# Mutating a nanobody against an Lrp/AsnC family transcriptional regulator

Target sequence: MVDAYILIEVKPGTEIQVREKLERMKEVKSVEAVYGDYDLISKVTVRNMQRLQEFITKKLRSIKDITSTTTMICLE

Starting nanobody: QVQLQESGGGLVQAGGSLRLSCAASGQTSSIFAMGWFRQAPGKEREFVALIVLSNGFTYYADSVQGRFTISRDNAETTVYLQMNSLKPEDTAVYYCAANRNGISDRPKYYAYWGQGTQVTVSS

Computed backbone of the complex, before any changes:
Amino acid sequence: MVDAYILIEVKPGTEIQVREKLERMKEVKSVEAVYGDYDLISKVTVRNMQRLQEFITKKLRSIKDITSTTTMICLE
Amino acid sequence: QVQLQESGGGLVQAGGSLRLSCAASGQTSSIFAMGWFRQAPGKEREFVALIVLSNGFTYYADSVQGRFTISRDNAETTVYLQMNSLKPEDTAVYYCAANRNGISDRPKYYAYWGQGTQVTVSS
């Protein structure tokens, strides 16, 4: 299993809509609204690195209101 | 530490192609991902593409998807950016960058940077 934290910036005013889309995804364990340079932090769990890459390029990218992401992969 | 050196920039006509190279030296085993950013005059550095060295995963900015291809050599110490169908809007200084962890389109998550190579696309 691979755990990752994804730091997410969204278009202004879309935070709730993006959060709700993320929370419906089976890979997504949590989504928190945060202060700072990002709007949301999401924890995701996938089977392996290939599944993480598919999640980023397919599911995450399908959310057009996301303007920036940083995925930090857990080493343990 | 890691040193990065870009090469392959130059002047090219719109519709043309260029291939950029970035050679890494030093503690290259510590690198998780390498990528390219670009900066046009008066603008912020903009993400272009990245590749994860361990497994070859690639990720591109929307503005270059389908036109640019990032790749790596078998030794995983050099990455390339093949730039096809170039437009005047692609004119910028292109910077190679490397990080120790993460898949990111933001410059601040990259610890190592090259000095840049100029790409100029004329109409």
């Amino acid at each position: 299993m691979v755990d990752a934290y994804i730091l997410i910036e969204v278009k202004p005013g879309t935070e709730i809509q993006v959060r709700e889309k993320l929370e419906r995804m089976k890979e997504v364990k949590s989504v928190e609204a945060v202060y700072g340079d990002y709007d949301l932090i999401s924890k995701v769990t996938v089977r392996n690195m290939q599944r993480l890459q598919e999640f980023i390029t397919k599911k995450l990218r399908s959310i057009k209101d996301i303007t920036s992401t940083t995925t930090m992969i857990c080493l343990e | 530490q890691v040193q990065l050196q870009e090469s392959g920039g130059g002047l090219v006509q719109a519709g043309g192609s260029l291939r950029l190279s970035c050679a890494a030296s030093g503690q290259t085993s510590s690198i998780f991902a390498m990528g390219w950013f670009r900066q046009a005059p008066g603008k912020e550095r903009e993400f272009v593409a990245l590749i994860v060295l361990s497994n070859g995963f690639t990720y591109y900015a929307d503005s270059v998807q389908g036109r640019f291809t990032i790749s790596r050599d078998n030794a995983e110490t050099t990455v390339y950016l093949q730039m096809n169908s170039l437009k005047p809007e692609d004119t910028a200084v292109y910077y190679c960058a490397a990080n120790r962890n993460g898949i990111s389109d933001r410059p601040k998550y990259y610890a190592y940077w090259g000095q840049g190579t100029q790409v100029t696309v004329s109409s």

The site on this Lrp/AsnC family regulator spanned a helical patch (Q53, I56, T57, R61), a strand running from T67 to I73, and E9, D37 and Y38. The nanobody's CDR2 lay against the helical patch, while CDR3 paired with the strand and reached toward the last group.

All structures and outcomes here were computed, not measured, and may be mistaken. Numbering is sequential along each chain, not an antibody scheme. Each variant was compared with the working design, the best so far, and its mutations were kept only if it ranked better.

## D to Q at position 105

The binder's D105 hydrogen-bonded to the target's S68 and the T69 backbone. With glutamine, the variant ranked worse. Backbone pairing survived but the side-chain bonds disappeared, suggesting that the shorter aspartate fitted this strand edge more closely.

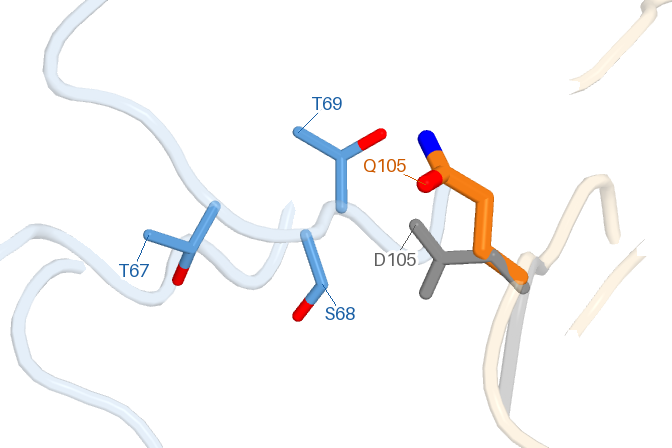
D to Q at position 105 near target T67, S68 and T69, with the old side chain gray, the new one orange and the target blue. Dashes in these pictures mark polar contacts in a single prediction; the text follows the consensus of the predictions, so the two can differ.

## G to A at position 102

The binder's G102 only grazed the target's T71 and M72. Alanine ranked better and entered the working design. It made just light contact with T70 and T71, so contacts did not explain the gain; its methyl group may have steadied the loop.

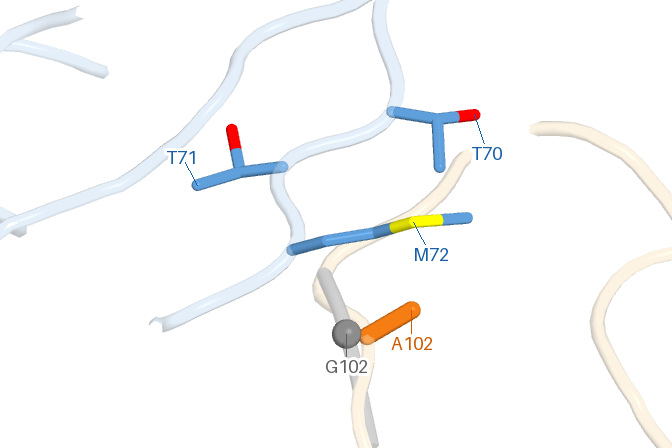
G to A at position 102 near target T70, T71 and M72.

## R to K at position 106 and Y to F at position 109

The binder's R106 formed a salt bridge with target E9 and hydrogen bonds with D37, Y38 and S68. Its Y109 bonded to Y38 and lay against T70 and M72. The pair ranked worse. Lysine kept only the salt bridge, phenylalanine touched L7, Y38 and T70, and binder D105 lost its bonds to T69. That weakened strand pairing may have mattered, whichever mutation caused it.

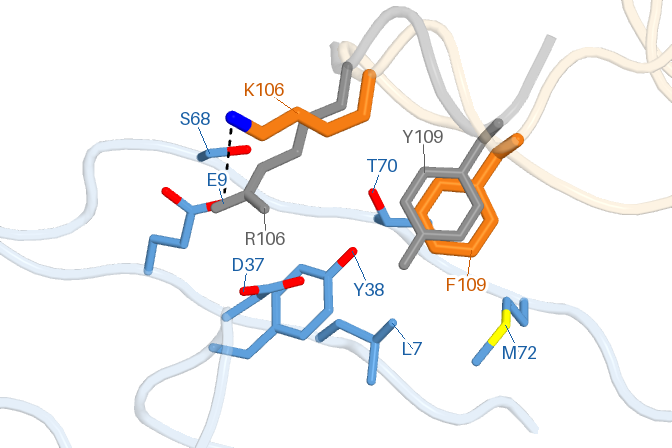
R to K at position 106 and Y to F at position 109 near target E9, D37, Y38 and T70.

## F to Y at position 57

The binder's F57 rested on the target's Q53 and T57. Adding a hydroxyl gave a variant that ranked worse. Tyrosine hydrogen-bonded to T57, but both it and binder Y59 stopped packing there, apparently a poor exchange.

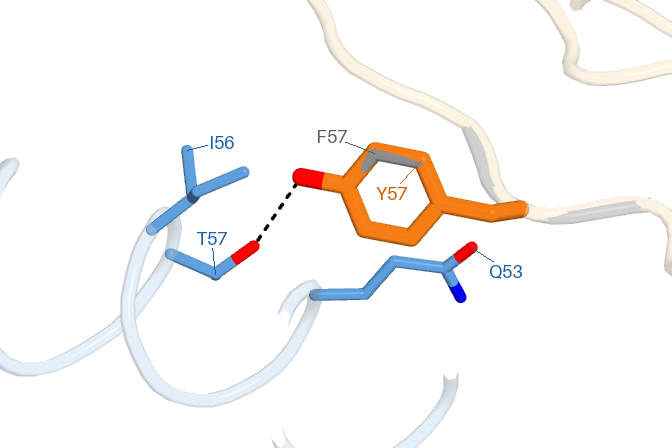
F to Y at position 57 near target Q53, I56 and T57.

## F to Y at position 57 and I to N at position 103

Tyrosine again replaced the binder's F57, while asparagine replaced I103, whose backbone paired with target T71. This variant ranked far worse and could not be placed reliably on the target. Since tyrosine alone cost less, the polar asparagine probably added to the damage.

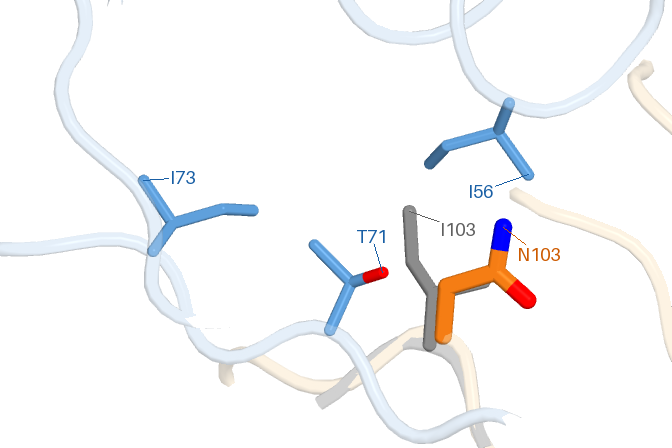
I to N at position 103 near target I56, T71 and I73.

## S to H at position 104

The binder's S104 sat against target T70 and hydrogen-bonded to it. Histidine ranked far worse, leaving the binding arrangement uncertain. Its ring was probably too large for this spot.

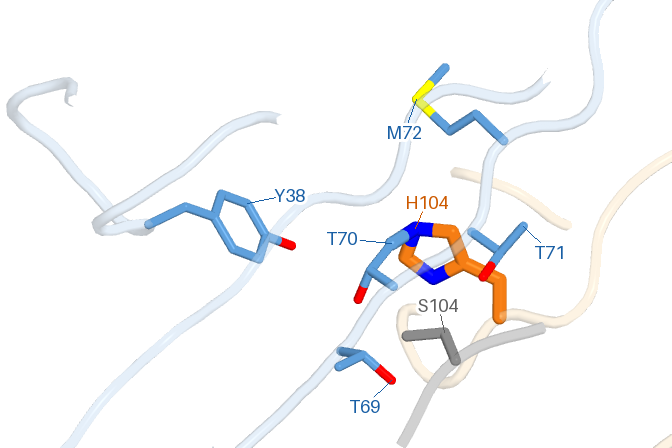
S to H at position 104 near target T69, T70 and T71.

## N to F at position 101 and Y to A at position 109

The binder's N101 brushed target T71 through I73, while Y109 contacted Y38, T70 and M72. Together the mutations ranked better, and both were kept. F101 now covered T70 and M72, and A109 only skimmed T70. One ring seemed to take over the other's nonpolar surface, though neither mutation was tested alone.

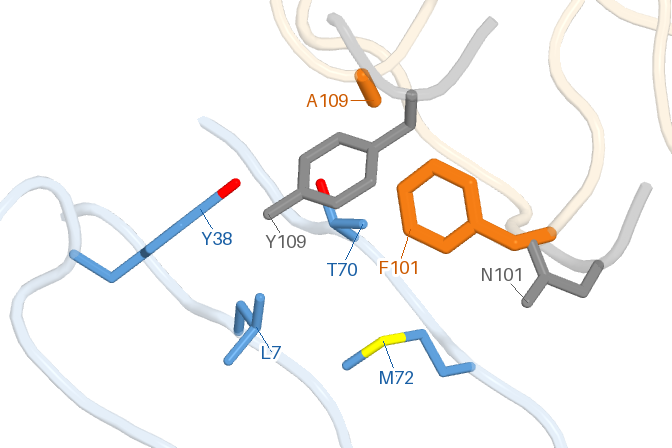
N to F at position 101 and Y to A at position 109 near target Y38, T70 and M72.

## F to Y at position 101 and S to V at position 104

The binder's F101 and S104 both touched target T70, with F101 also covering M72. The variant ranked far worse, and no dependable complex emerged. A hydroxyl added beside methionine or one removed beside threonine could have been responsible.

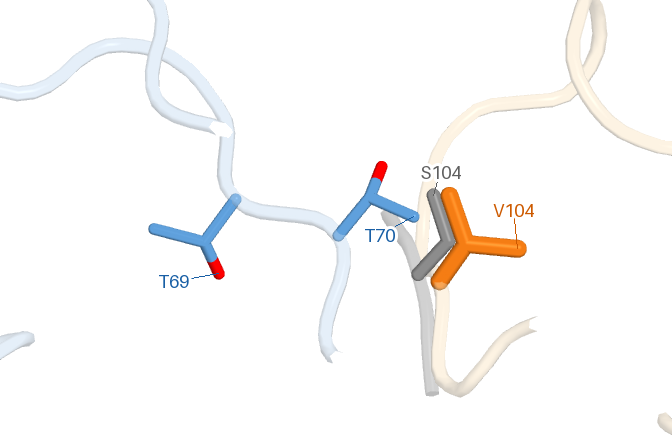
S to V at position 104 near target T69 and T70.

## Y to P at position 59 and S to A at position 104

The binder's Y59 lay across target I56, T57 and R61, and S104 bonded to T70. This combination ranked far worse. Proline retained only a faint contact with R61, and alanine touched T70 without a hydrogen bond. Either loss could have hurt, and proline may also have distorted the backbone.

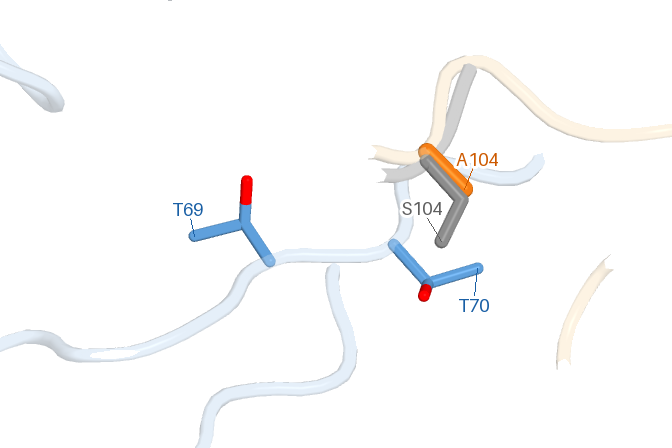
S to A at position 104 near target T69 and T70.

## I to V at position 103

The binder's I103 paired with target T71 through its backbone. Shortening it to valine ranked worse. The pairing remained, while binder F57 shifted from T57 to I56, hinting that isoleucine's extra carbon supported the neighboring packing.

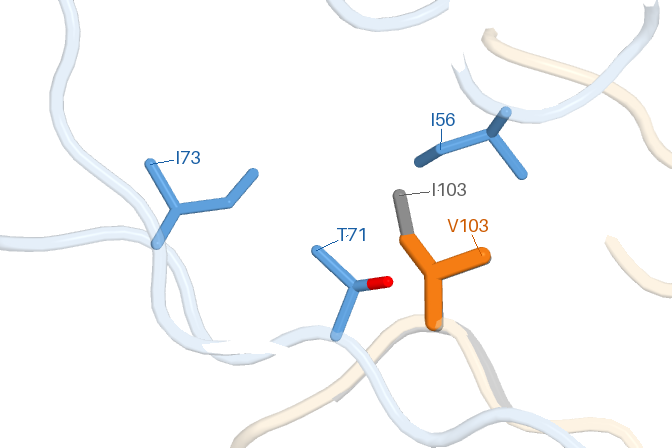
I to V at position 103 near target I56, T71 and I73.

## F to W at position 57 and A to G at position 109

The binder's F57 covered target Q53 and T57, and A109 lightly touched T70. The result ranked far worse. Tryptophan packed only on Q53, glycine made no lasting contact, and binder Y59 and F101 lost I56 and T70, respectively. Despite new contacts elsewhere, the larger ring or a looser loop may have disturbed the fit.

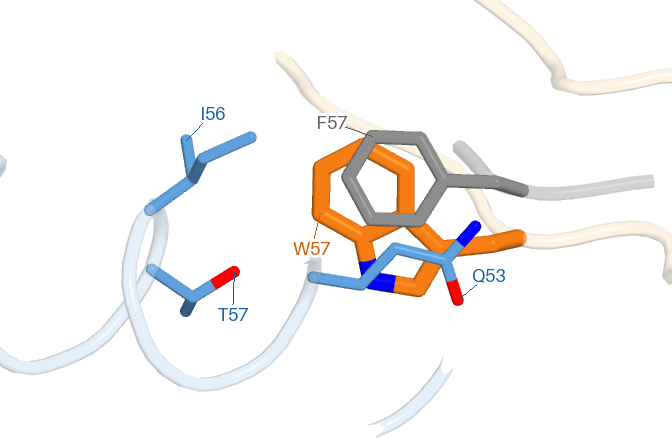
F to W at position 57 near target Q53, I56 and T57.

## F to N at position 57 and S to R at position 104

These mutations replaced the binder's ring on target Q53 and T57 and its hydroxyl at T70. The variant ranked far worse, with no trustworthy placement. Lost packing and crowding by arginine were both plausible causes.

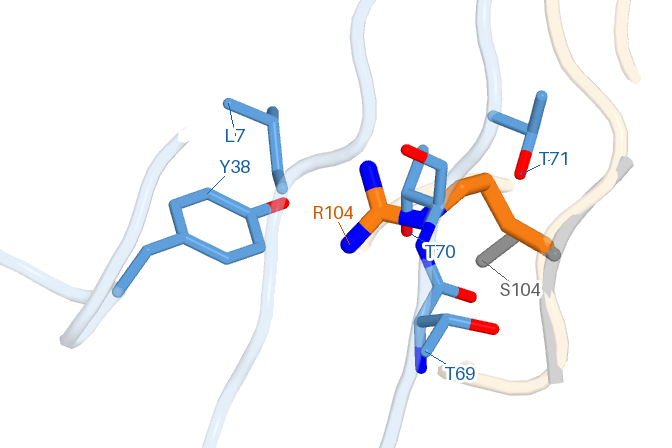
S to R at position 104, laid onto the earlier design's pose, near target Y38, T69 and T70.

## F to E at position 57

Here a charged side chain replaced the binder's ring on target Q53 and T57. It ranked far worse. Glutamate touched Q53 and bonded to the Q50 backbone but left T57, and binder Y59 stopped packing against R61. The patch appeared to favor nonpolar cover over added hydrogen bonds.

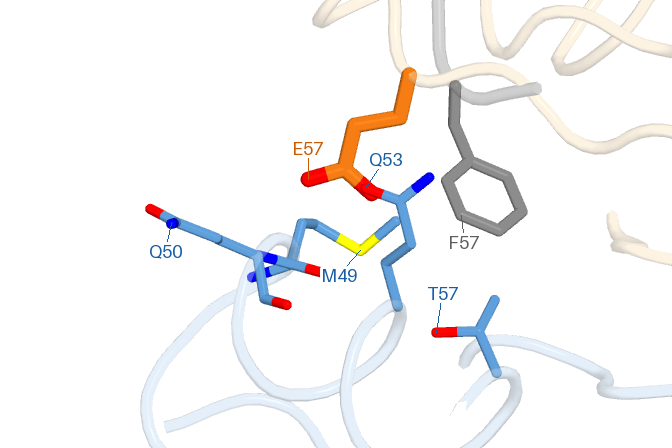
F to E at position 57 near target Q50, Q53 and T57.

## R to S at position 106

The binder's R106 now lay against target E9 and Y38, with a salt bridge to the former and a hydrogen bond to the latter. Serine ranked better and was carried forward. It made only glancing contacts, but binder K108 took over the E9 salt bridge and bonded to the D37 backbone, while I103 packed against I56. Removing arginine's bulk may have let the loop settle.

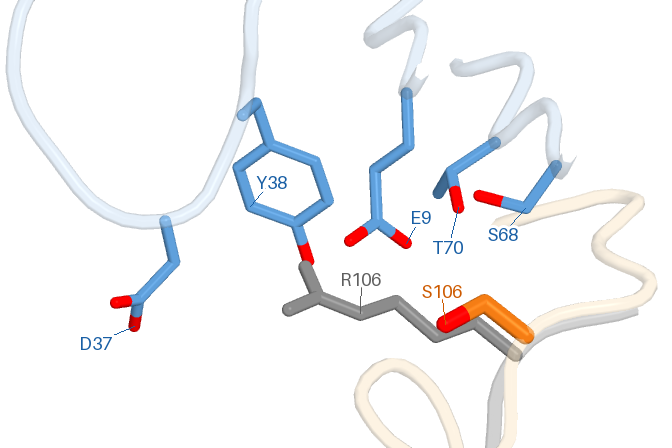
R to S at position 106 near target E9, D37 and Y38.

## S to G at position 106

The binder's S106 lightly touched target E9 and S68 through T70. Glycine ranked about the same, so serine stayed. Glycine still grazed S68 and T69, suggesting that serine's hydroxyl contributed little.

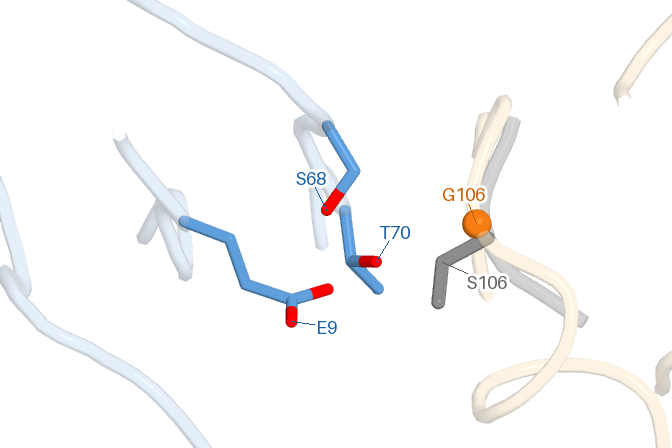
S to G at position 106 near target E9, S68 and T70.

## S to V at position 106

Valine replaced the same lightly engaged serine on the binder, and the variant ranked worse. It packed against target S68, but binder S104 lost a hydrogen bond to the T69 backbone. The branched side chain may have nudged the loop off the strand.

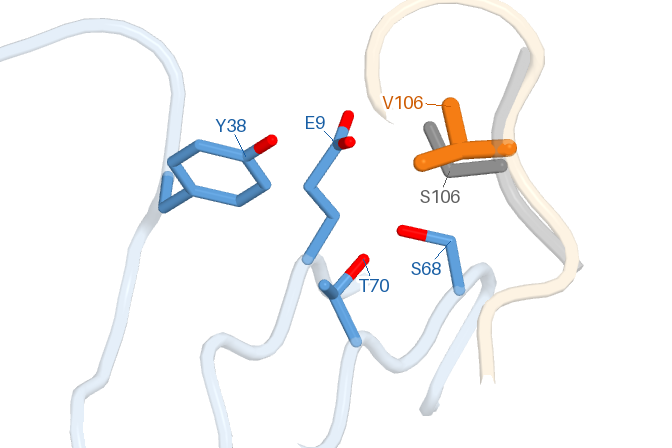
S to V at position 106 near target E9, S68 and T70.

## I to Y at position 103

The binder's I103 touched target I56 and paired with T71. With tyrosine, the design ranked far worse. Both contacts persisted, but binder N55 lost its bond to Q53, and F57 moved from T57 to M49. The ring probably displaced CDR2.

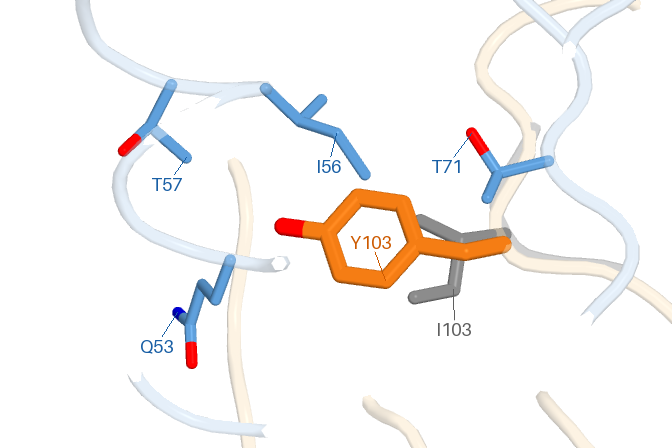
I to Y at position 103 near target Q53, I56, T57 and T71.

## The final design

The best design carried N to F at position 101, G to A at position 102, R to S at position 106 and Y to A at position 109. It ranked far better than the start, with a confidently predicted interface.

Final nanobody: QVQLQESGGGLVQAGGSLRLSCAASGQTSSIFAMGWFRQAPGKEREFVALIVLSNGFTYYADSVQGRFTISRDNAETTVYLQMNSLKPEDTAVYYCAANRFAISDSPKAYAYWGQGTQVTVSS

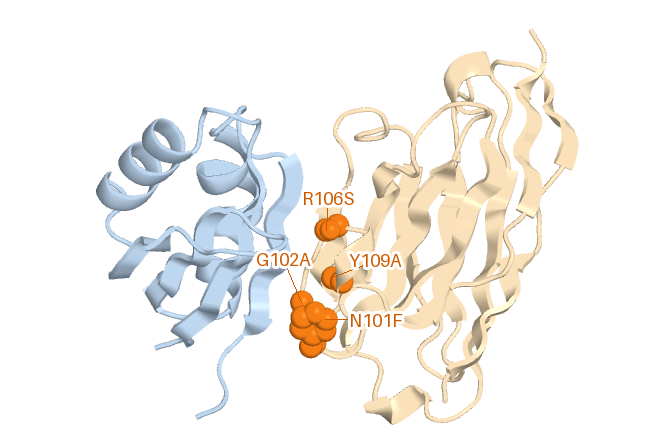
The final complex, with the target pale blue, the binder pale orange and side chains that differ from the start as orange spheres.

## What the target wants from a binder

On the target's helical patch, the predictions favor phenylalanine at binder position 57 and isoleucine at 103; smaller, larger or more polar replacements all ranked worse, alone or in pairs. Binder Y59 added packing there, while N55 bonded to Q53 and D62 formed a salt bridge with R61, though none was tested alone.

Along the target's strand, the predictions favor backbone pairing through binder positions 103 and 105, serine at 104 to bond with T70, and aspartate at 105. They also favor alanine at 102, and phenylalanine at 101 over T70 and M72 together with alanine at 109. Serine or glycine suits 106, with K108 meeting the target's E9.

The changes to avoid are bulk at 104, branching at 106, and new hydrogen bonds at 57 that come at the cost of packing.